Scientist: The target is a DUF35 domain-containing protein from a Deltaproteobacteria bacterium.

Target sequence: MTGDRPEGDEPPAPEPVADRYYRGVISRVYYGSDSGTLRSEATGREYRFKFPFVEIVGPIPRVDGLREGMAVGFDLGWTSKGIRVTLIRVYD

Starting minibinder: SDELEEEAEETLDMAMEAGMTGHAERFIESGLPYLDSDKSFRKKARVLRRVMKRHPKFKRILRRVLSKYAKNNPNVRRLKRLLLNQ

This is the structural model for those sequences.
């Protein structure tokens, strides 16, 4: 049975030595303005995001695919206007 | 403005304290396109200097990131000289 392997039989993709993304949870979604907030699991700090300034990676790459309580990966950017969420990774 | 510097400093401090050096690197990299005004340059330099004083390992990370981009970006080259050759 090909499904018995512990690693799931994927080719050896390079795994990051460290997690590429922070881990967080979507705390609010404002569908009318394509924006929202997420909270870092490591620090409890809340960050705002707004499409299209944020890149959303996942099955639905739009704010419409985000829900409160959803666990996500995220990254932060150091812009002229402050700290912004630059990427949200929705895990399958 | 001071609140924005404080938030950036906190973000880098937290990454360093957690041993998440890759997150620190990407955060620094994301700020490099915004060095074209004197105000933005000075703000980022202050933040980076404070983090470097607080976290000795940060200097190596900062040198790695700035050296990667200094070749093709005069503002990054200026920042590297200011922070690492003084």
């Amino acid at each position: 049975m090909t499904g018995d392997r512990p690693e799931g039989d994927e080719p050896p993709a390079p795994e990051p030595v460290a997690d590429r993304y922070y881990r967080g949870v979507i705390s609010r979604v404002y569908y009318g303005s394509d924006s929202g907030t997420l909270r870092s699991e490591a620090t409890g700090r809340e960050y705002r995001f707004k499409f299209p300034f944020v890149e959303i990676v996942g099955p639905i790459p739009r704010v419409d695919g985000l829900r409160e309580g959803m666990a996500v990966g995220f990254d932060l950017g150091w812009t002229s206007k402050g700290i912004r969420v630059t990427l949200i990774r929705v895990y399958d | 403005s001071d609140e924005l510097e404080e938030e950036a400093e906190e973000t880098l401090d937290m990454a360093m304290e957690a041993g998440m050096t890759g997150h620190a690197e990407r955060f620094i990299e994301s700020g490099l396109p915004y060095l074209d005004s004197d105000k933005s340059f000075r703000k980022k330099a202050r933040v980076l200097r404070r983090v470097m004083k607080r976290h000795p390992k940060f200097k190596r990370i900062l040198r790695r990131v700035l050296s990667k981009y200094a070749k093709n970006n005069p503002n990054v080259r200026r920042l590297k000289r200011l922070l690492l050759n003084q």

All structures and effects on binding here are computed predictions, not measurements.

What does L4E, in the binder's first helix, do?

Colleague: It is predicted to be tolerated, with no real gain, so the starting design stays. Glutamate rests against target G82 just as leucine does, which suggests that this contact does not require a hydrophobic side chain.

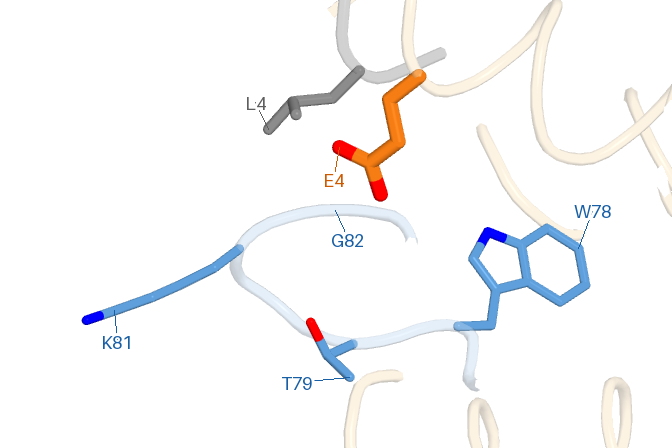
L4E near target W78, T79, K81 and G82, with the old side chain gray, the new one orange and target residues blue. Throughout, dashed lines are the polar contacts of just the one model drawn; the text counts only contacts that most of the models share.

Scientist: What about F27E, in helix 2?

Colleague: That is predicted to be severely damaging, and it is dropped. The binder's phenylalanine lies across target L76, G77, W78 and I83, whereas the mutant cannot be placed reliably on the target. Burying a charge against such a nonpolar patch is probably costly, as is losing the ring.

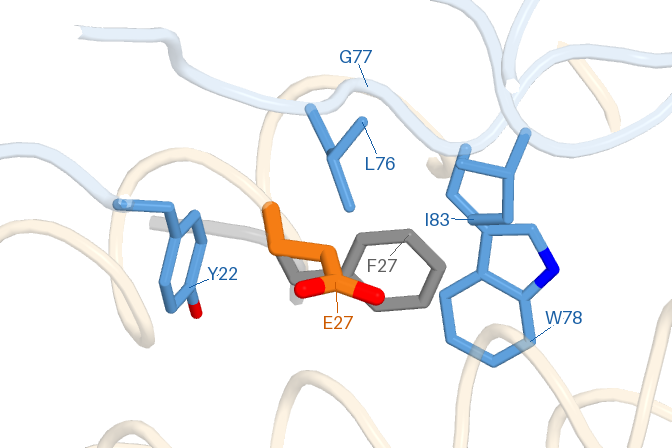
F27E with target Y22, L76, G77, W78 and I83.

Scientist: How does E10D in helix 1 fare?

Colleague: Binding is expected to stay about the same, and the edit is not kept. The shorter aspartate still forms a salt bridge with target R45. Binder E7 loses its own salt bridge and packing with that arginine, at little apparent cost.

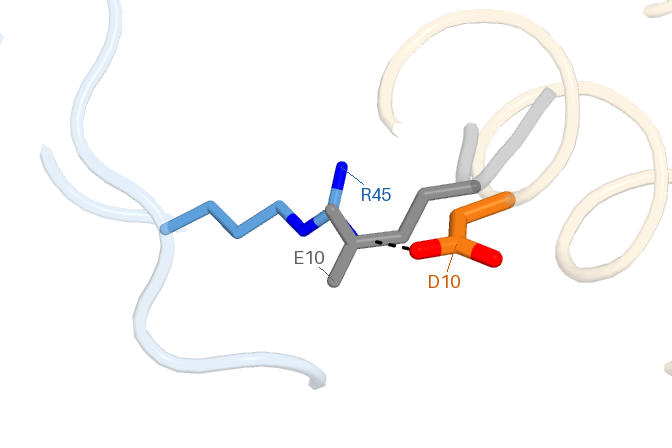
E10D beside target R45.

Scientist: And K44R, in helix 3?

Colleague: This mutant is expected to be a stronger binder and becomes the best design so far. Lysine lies against target W78 and hydrogen-bonds to its backbone. Arginine does both and also bonds to the backbone of target T79. Its broad, flat end may suit this spot beside the tryptophan. Elsewhere, binder M20 gains contact with target R20 and Y21, while binder H23 and R26 each lose a hydrogen bond to the target backbone.

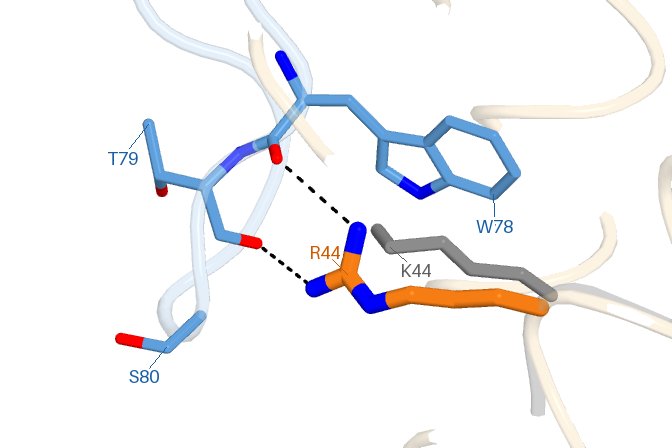
K44R with target W78, T79 and S80.

Scientist: With R44 in place, what does L84F in helix 5 do?

Colleague: It is predicted to be neutral and is left out. Neither leucine nor phenylalanine makes lasting contact with the target from there.

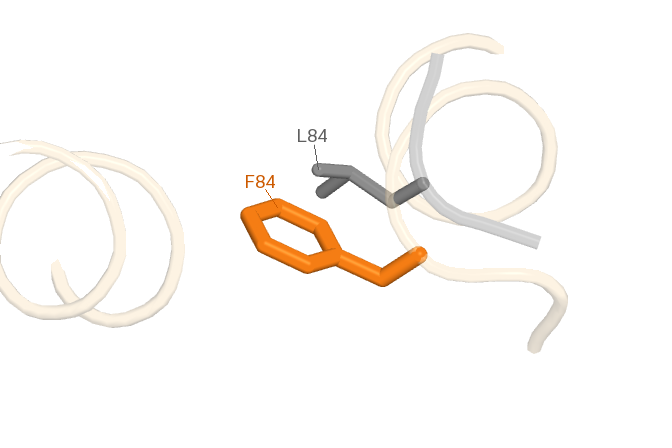
L84F, with no target residue close enough to be drawn.

Scientist: What happens with F27R/L48I, in helices 2 and 3?

Colleague: The pair is predicted to be highly damaging and is discarded. Binder F27 covers the nonpolar patch around target W78, and binder L48 touches that same tryptophan. The mutant has no dependable bound arrangement. Putting a charge in place of the ring again seems a likely cause, though L48I may contribute.

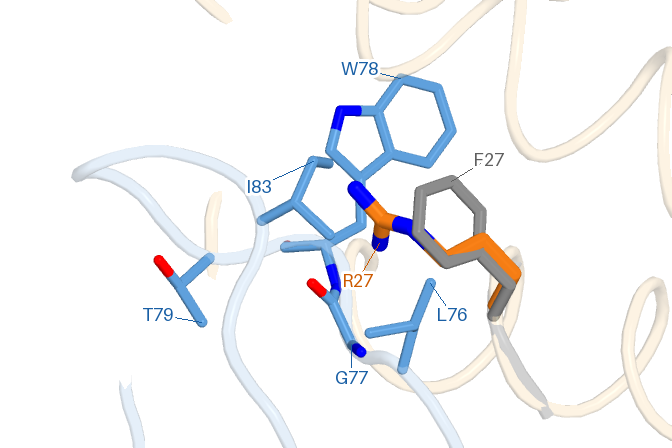
F27R, laid onto the earlier design's pose, with target L76, G77, W78, T79 and I83.

Scientist: How about E7M/H23R, in helices 1 and 2?

Colleague: Together they are predicted to be advantageous, and both are carried forward. Methionine at binder position 7 gives up the salt bridge to target R45 but still lies against R45 and I83. Arginine at 23 keeps histidine's contacts with target R20, Y21, Y22 and D75, including the hydrogen bond to the R20 backbone. It also takes over the salt bridge to D75 from binder R26. Meanwhile, binder L4 gains contact with target G82, and binder A15 with target Y22. This mutant alone cannot divide the credit between the edits.

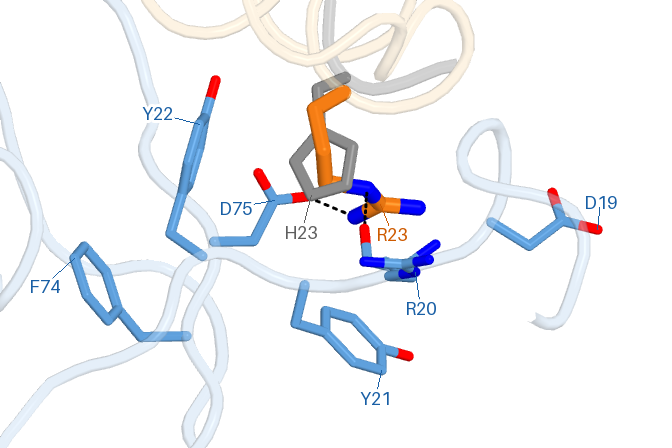
H23R with target R20, Y21, Y22 and D75.

Scientist: What comes of M20Q/V47R, in the loop after helix 1 and in helix 3?

Colleague: A much weaker binder is expected, so neither edit stays. Binder M20 nestles against target V17, R20, Y21 and Y22, and binder V47 against target W78. With both replaced, no convincing complex emerges. Making these nonpolar contacts polar or charged may be the problem, but either edit could be responsible.

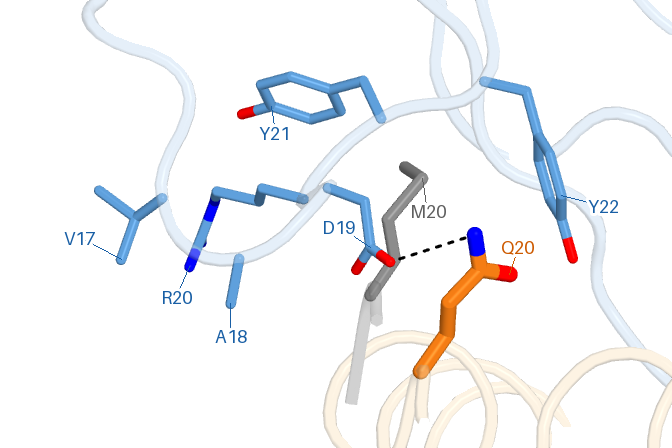
M20Q with target V17, R20, Y21 and Y22.

Scientist: What does F27V do?

Colleague: It is predicted to be very damaging, and phenylalanine stays. Valine reaches only target W78, letting go of L76, G77 and I83. Binder A8 and T11 pick up contact with I83, but binder A15 and M20 lose target Y22. Being hydrophobic is apparently not enough here: the side chain also needs to span the patch.

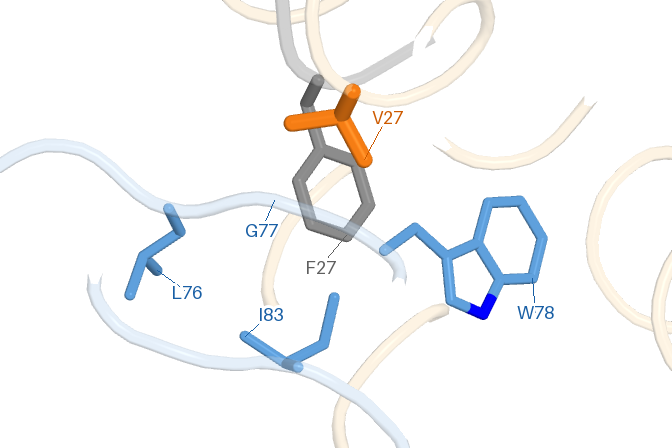
F27V with target L76, G77, W78 and I83.

Scientist: And V47I, in the binder's helix 3?

Colleague: That mutant is expected to be a weaker binder and is set aside. Isoleucine touches target W78 as valine does, but binder R44 loses its hydrogen bond to the W78 backbone. The extra bulk may disturb how its neighbors fit around the tryptophan.

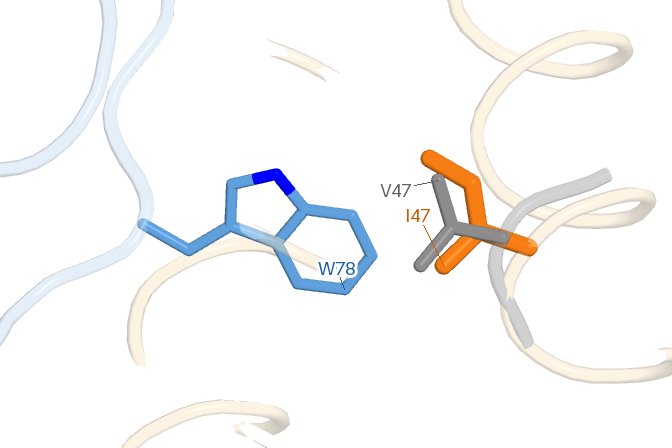
V47I beside target W78.

Scientist: How does A15H/R23M, in helices 1 and 2, turn out?

Colleague: It is predicted to be damaging and is not adopted. Histidine keeps alanine's contact with target Y22 and adds a hydrogen bond to it. Methionine still touches target Y21, Y22 and D75, but lacks arginine's salt bridge to D75 and its bond to the target R20 backbone. Binder R26 pairs with D75 instead. The losses at 23 may outweigh these gains, although the larger residue at 15 could also hurt.

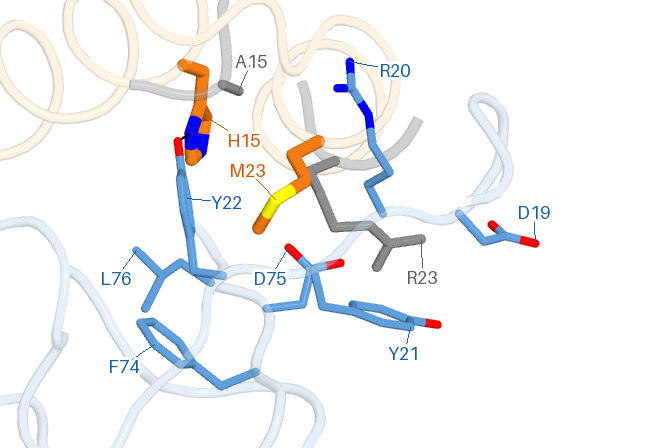
A15H/R23M with target R20, Y21, Y22 and D75.

Scientist: What if R23H alone restores the starting residue?

Colleague: The result is expected to be a far weaker binder, so arginine remains. Histidine keeps the backbone bond to target R20 and lies along target D19 through Y22, but loses D75, which again pairs with binder R26. Binder A15 also parts from target Y22. Since binder M7 is still present, this isolates the value of arginine, and suggests that a salt bridge from position 26 is no substitute for one from 23.

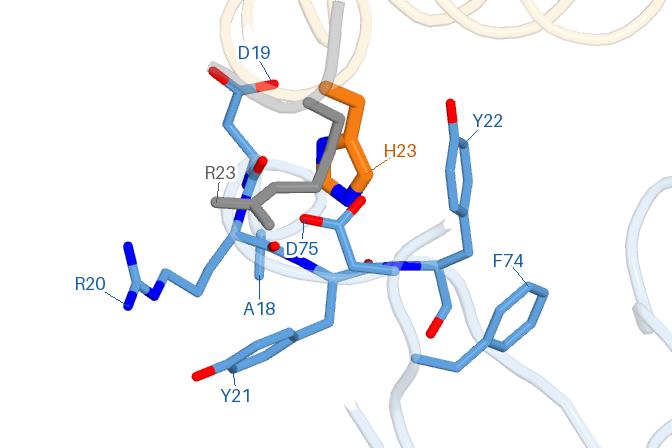
R23H with target D19, R20, Y21, Y22 and D75.

Scientist: What about A18V/R23Y, in the binder's first two helices?

Colleague: This combination is predicted to be strongly damaging and is dropped. Binder A18 only grazes target V17, and valine finds no consistent partner. Tyrosine sits against target Y22, D75 and L76 and bonds to the L76 backbone, but gives up the salt bridge and the bond to target R20. Those losses plausibly matter, though the effect of A18V is not separated out.

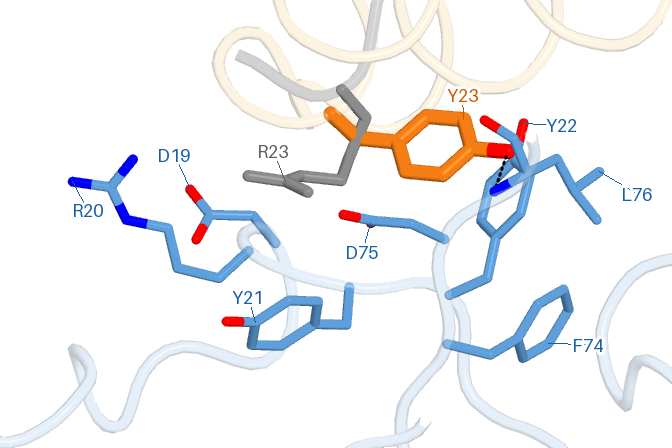
R23Y with target R20, Y21, Y22, D75 and L76.

Scientist: And A15E on its own?

Colleague: Much weaker binding is expected, and alanine is retained. Glutamate keeps the contact with target Y22 and adds a hydrogen bond, yet the binder shifts, and its M20 comes away from target R20, Y21 and Y22. Binder R26 gains a salt bridge to target D75 but sits near the like charge of target R20. A small residue at 15 probably lets the neighboring loop settle, and one new hydrogen bond does not repay unseating it.

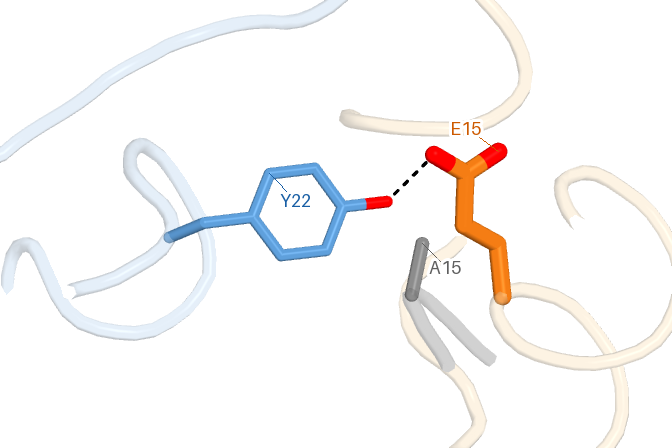
A15E beside target Y22.

Scientist: What does R44F do in helix 3?

Colleague: It is predicted to be advantageous, giving a new best design so far. Phenylalanine stays against target W78 while giving up arginine's hydrogen bonds to the W78 and T79 backbone, so those bonds appear dispensable. The surrounding contacts rearrange: binder V47 and L48 leave W78, binder L4 gains target W78 and I83, and binder M7 reaches target Y47. A flat, nonpolar ring beside the tryptophan, along with closer packing of helix 1, may explain the gain.

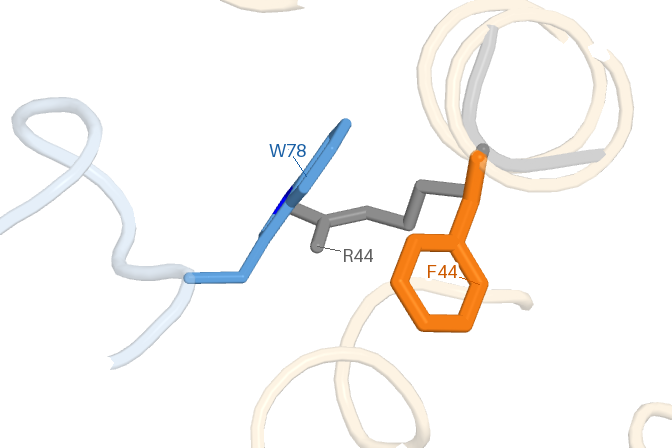
R44F beside target W78, with the old binder laid onto the new pose.

Scientist: How does T11V in helix 1 fare on that design?

Colleague: It is predicted to be tolerated without improving matters, so threonine stays. Binder T11 touches target Y22 and L76 and hydrogen-bonds to Y22 through its own backbone. Valine keeps only L76, and binder E10 loses contact with target T43 and a hydrogen bond to target Y47. The contacts do not explain why these losses cost so little.

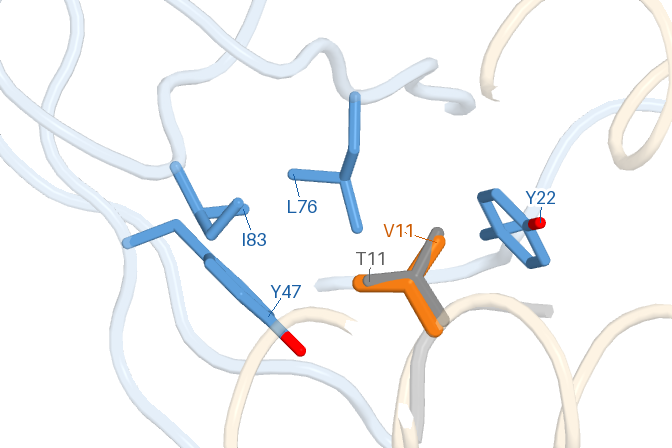
T11V with target Y22, Y47, L76 and I83.

Scientist: What about M20L/Y34F, in the loop and helix 2?

Colleague: A stronger binder is expected, and both edits join the best design so far. Leucine keeps methionine's contacts with target R20 and Y22 but not Y21. Phenylalanine lies against target W78, T79 and S80 as tyrosine does, without the hydrogen bond to the S80 backbone. No new contact accounts for the gain. The more hydrophobic side chains may be easier to bury, but neither edit can be credited alone.

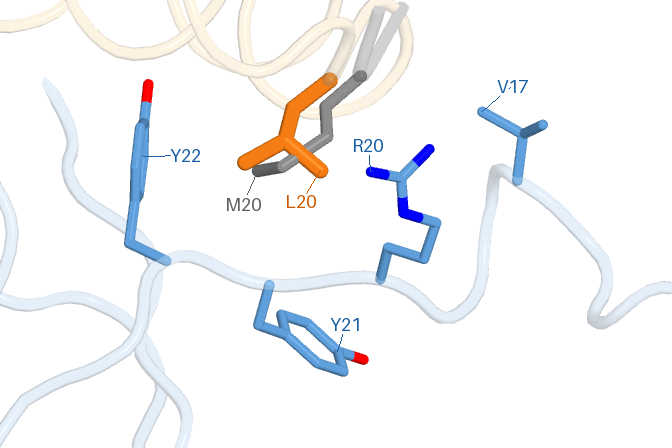
M20L with target V17, R20, Y21 and Y22.

Scientist: What is the effect of R23F?

Colleague: It is predicted to be badly damaging and is rejected. The ring touches target Y22, D75 and L76, but cannot supply arginine's salt bridge to D75 or its hydrogen bond to the target R20 backbone. Once more, binder R26 takes up D75 and binder A15 loses target Y22. This site seems to need a long, positively charged hydrogen-bond donor.

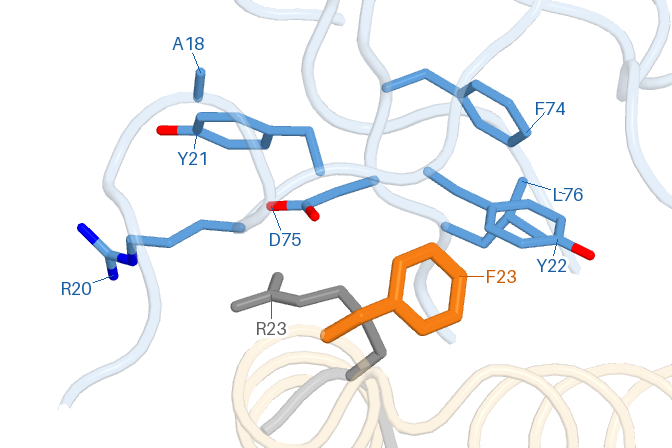
R23F with target R20, Y21, Y22, D75 and L76.

Scientist: And T11V, now that the binder carries L20 and F34?

Colleague: Binding is again expected to be essentially unchanged, and the edit is not kept. Here both residues touch target L76 and bond to target Y22 through the binder's backbone, so the threonine hydroxyl seems to add little.

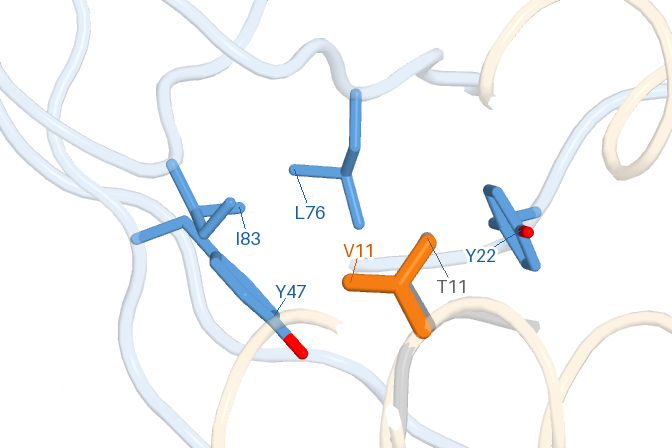
T11V with target Y22, Y47, L76 and I83.

Scientist: Which design comes out best overall?

Colleague: The one carrying E7M/M20L/H23R/Y34F/K44F, with position 44 reached by way of arginine. It is expected to be a far stronger binder than the start, and its interface is predicted with confidence.

Final sequence: SDELEEMAEETLDMAMEAGLTGRAERFIESGLPFLDSDKSFRKFARVLRRVMKRHPKFKRILRRVLSKYAKNNPNVRRLKRLLLNQ

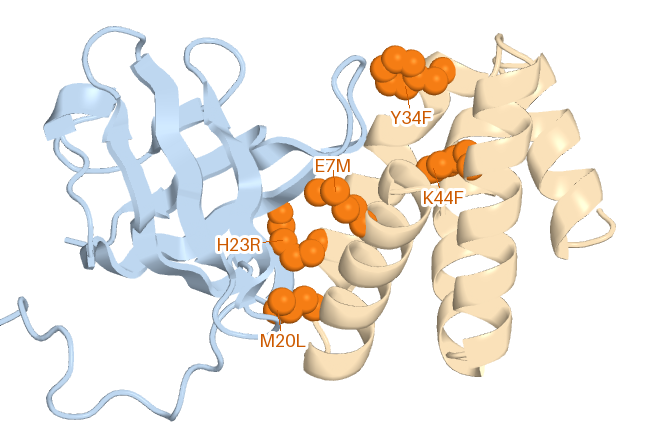
The whole final complex, with the target pale blue, the binder pale orange and side chains that differ from the start as orange spheres.

Scientist: So what does this target want from a binder?

Colleague: The predictions favor aromatic and nonpolar side chains around target W78. Binder F27 spans the patch of target L76, G77, W78 and I83, while binder F34 and F44 flank the tryptophan, joined by L4 and A8. Binder S30 bonds to the W78 backbone, though no edit tests it.

Around target Y22, they favor arginine at binder position 23, linking target D75 to the target R20 backbone, with a small alanine at binder position 15 and a hydrophobic residue such as leucine at 20. Near target R45, binder M7 supplies packing, and binder E6 and E10 supply opposite charges. Conservative edits at binder positions 10 and 11 appear tolerated.

The changes predicted to be worth avoiding in the binder are a charged or small residue at 27, replacing arginine at 23, glutamate at 15 and, at least alongside R44, extra bulk at 47. Keeping the nonpolar surfaces seated and the arginine paired appears to matter more than adding hydrogen bonds.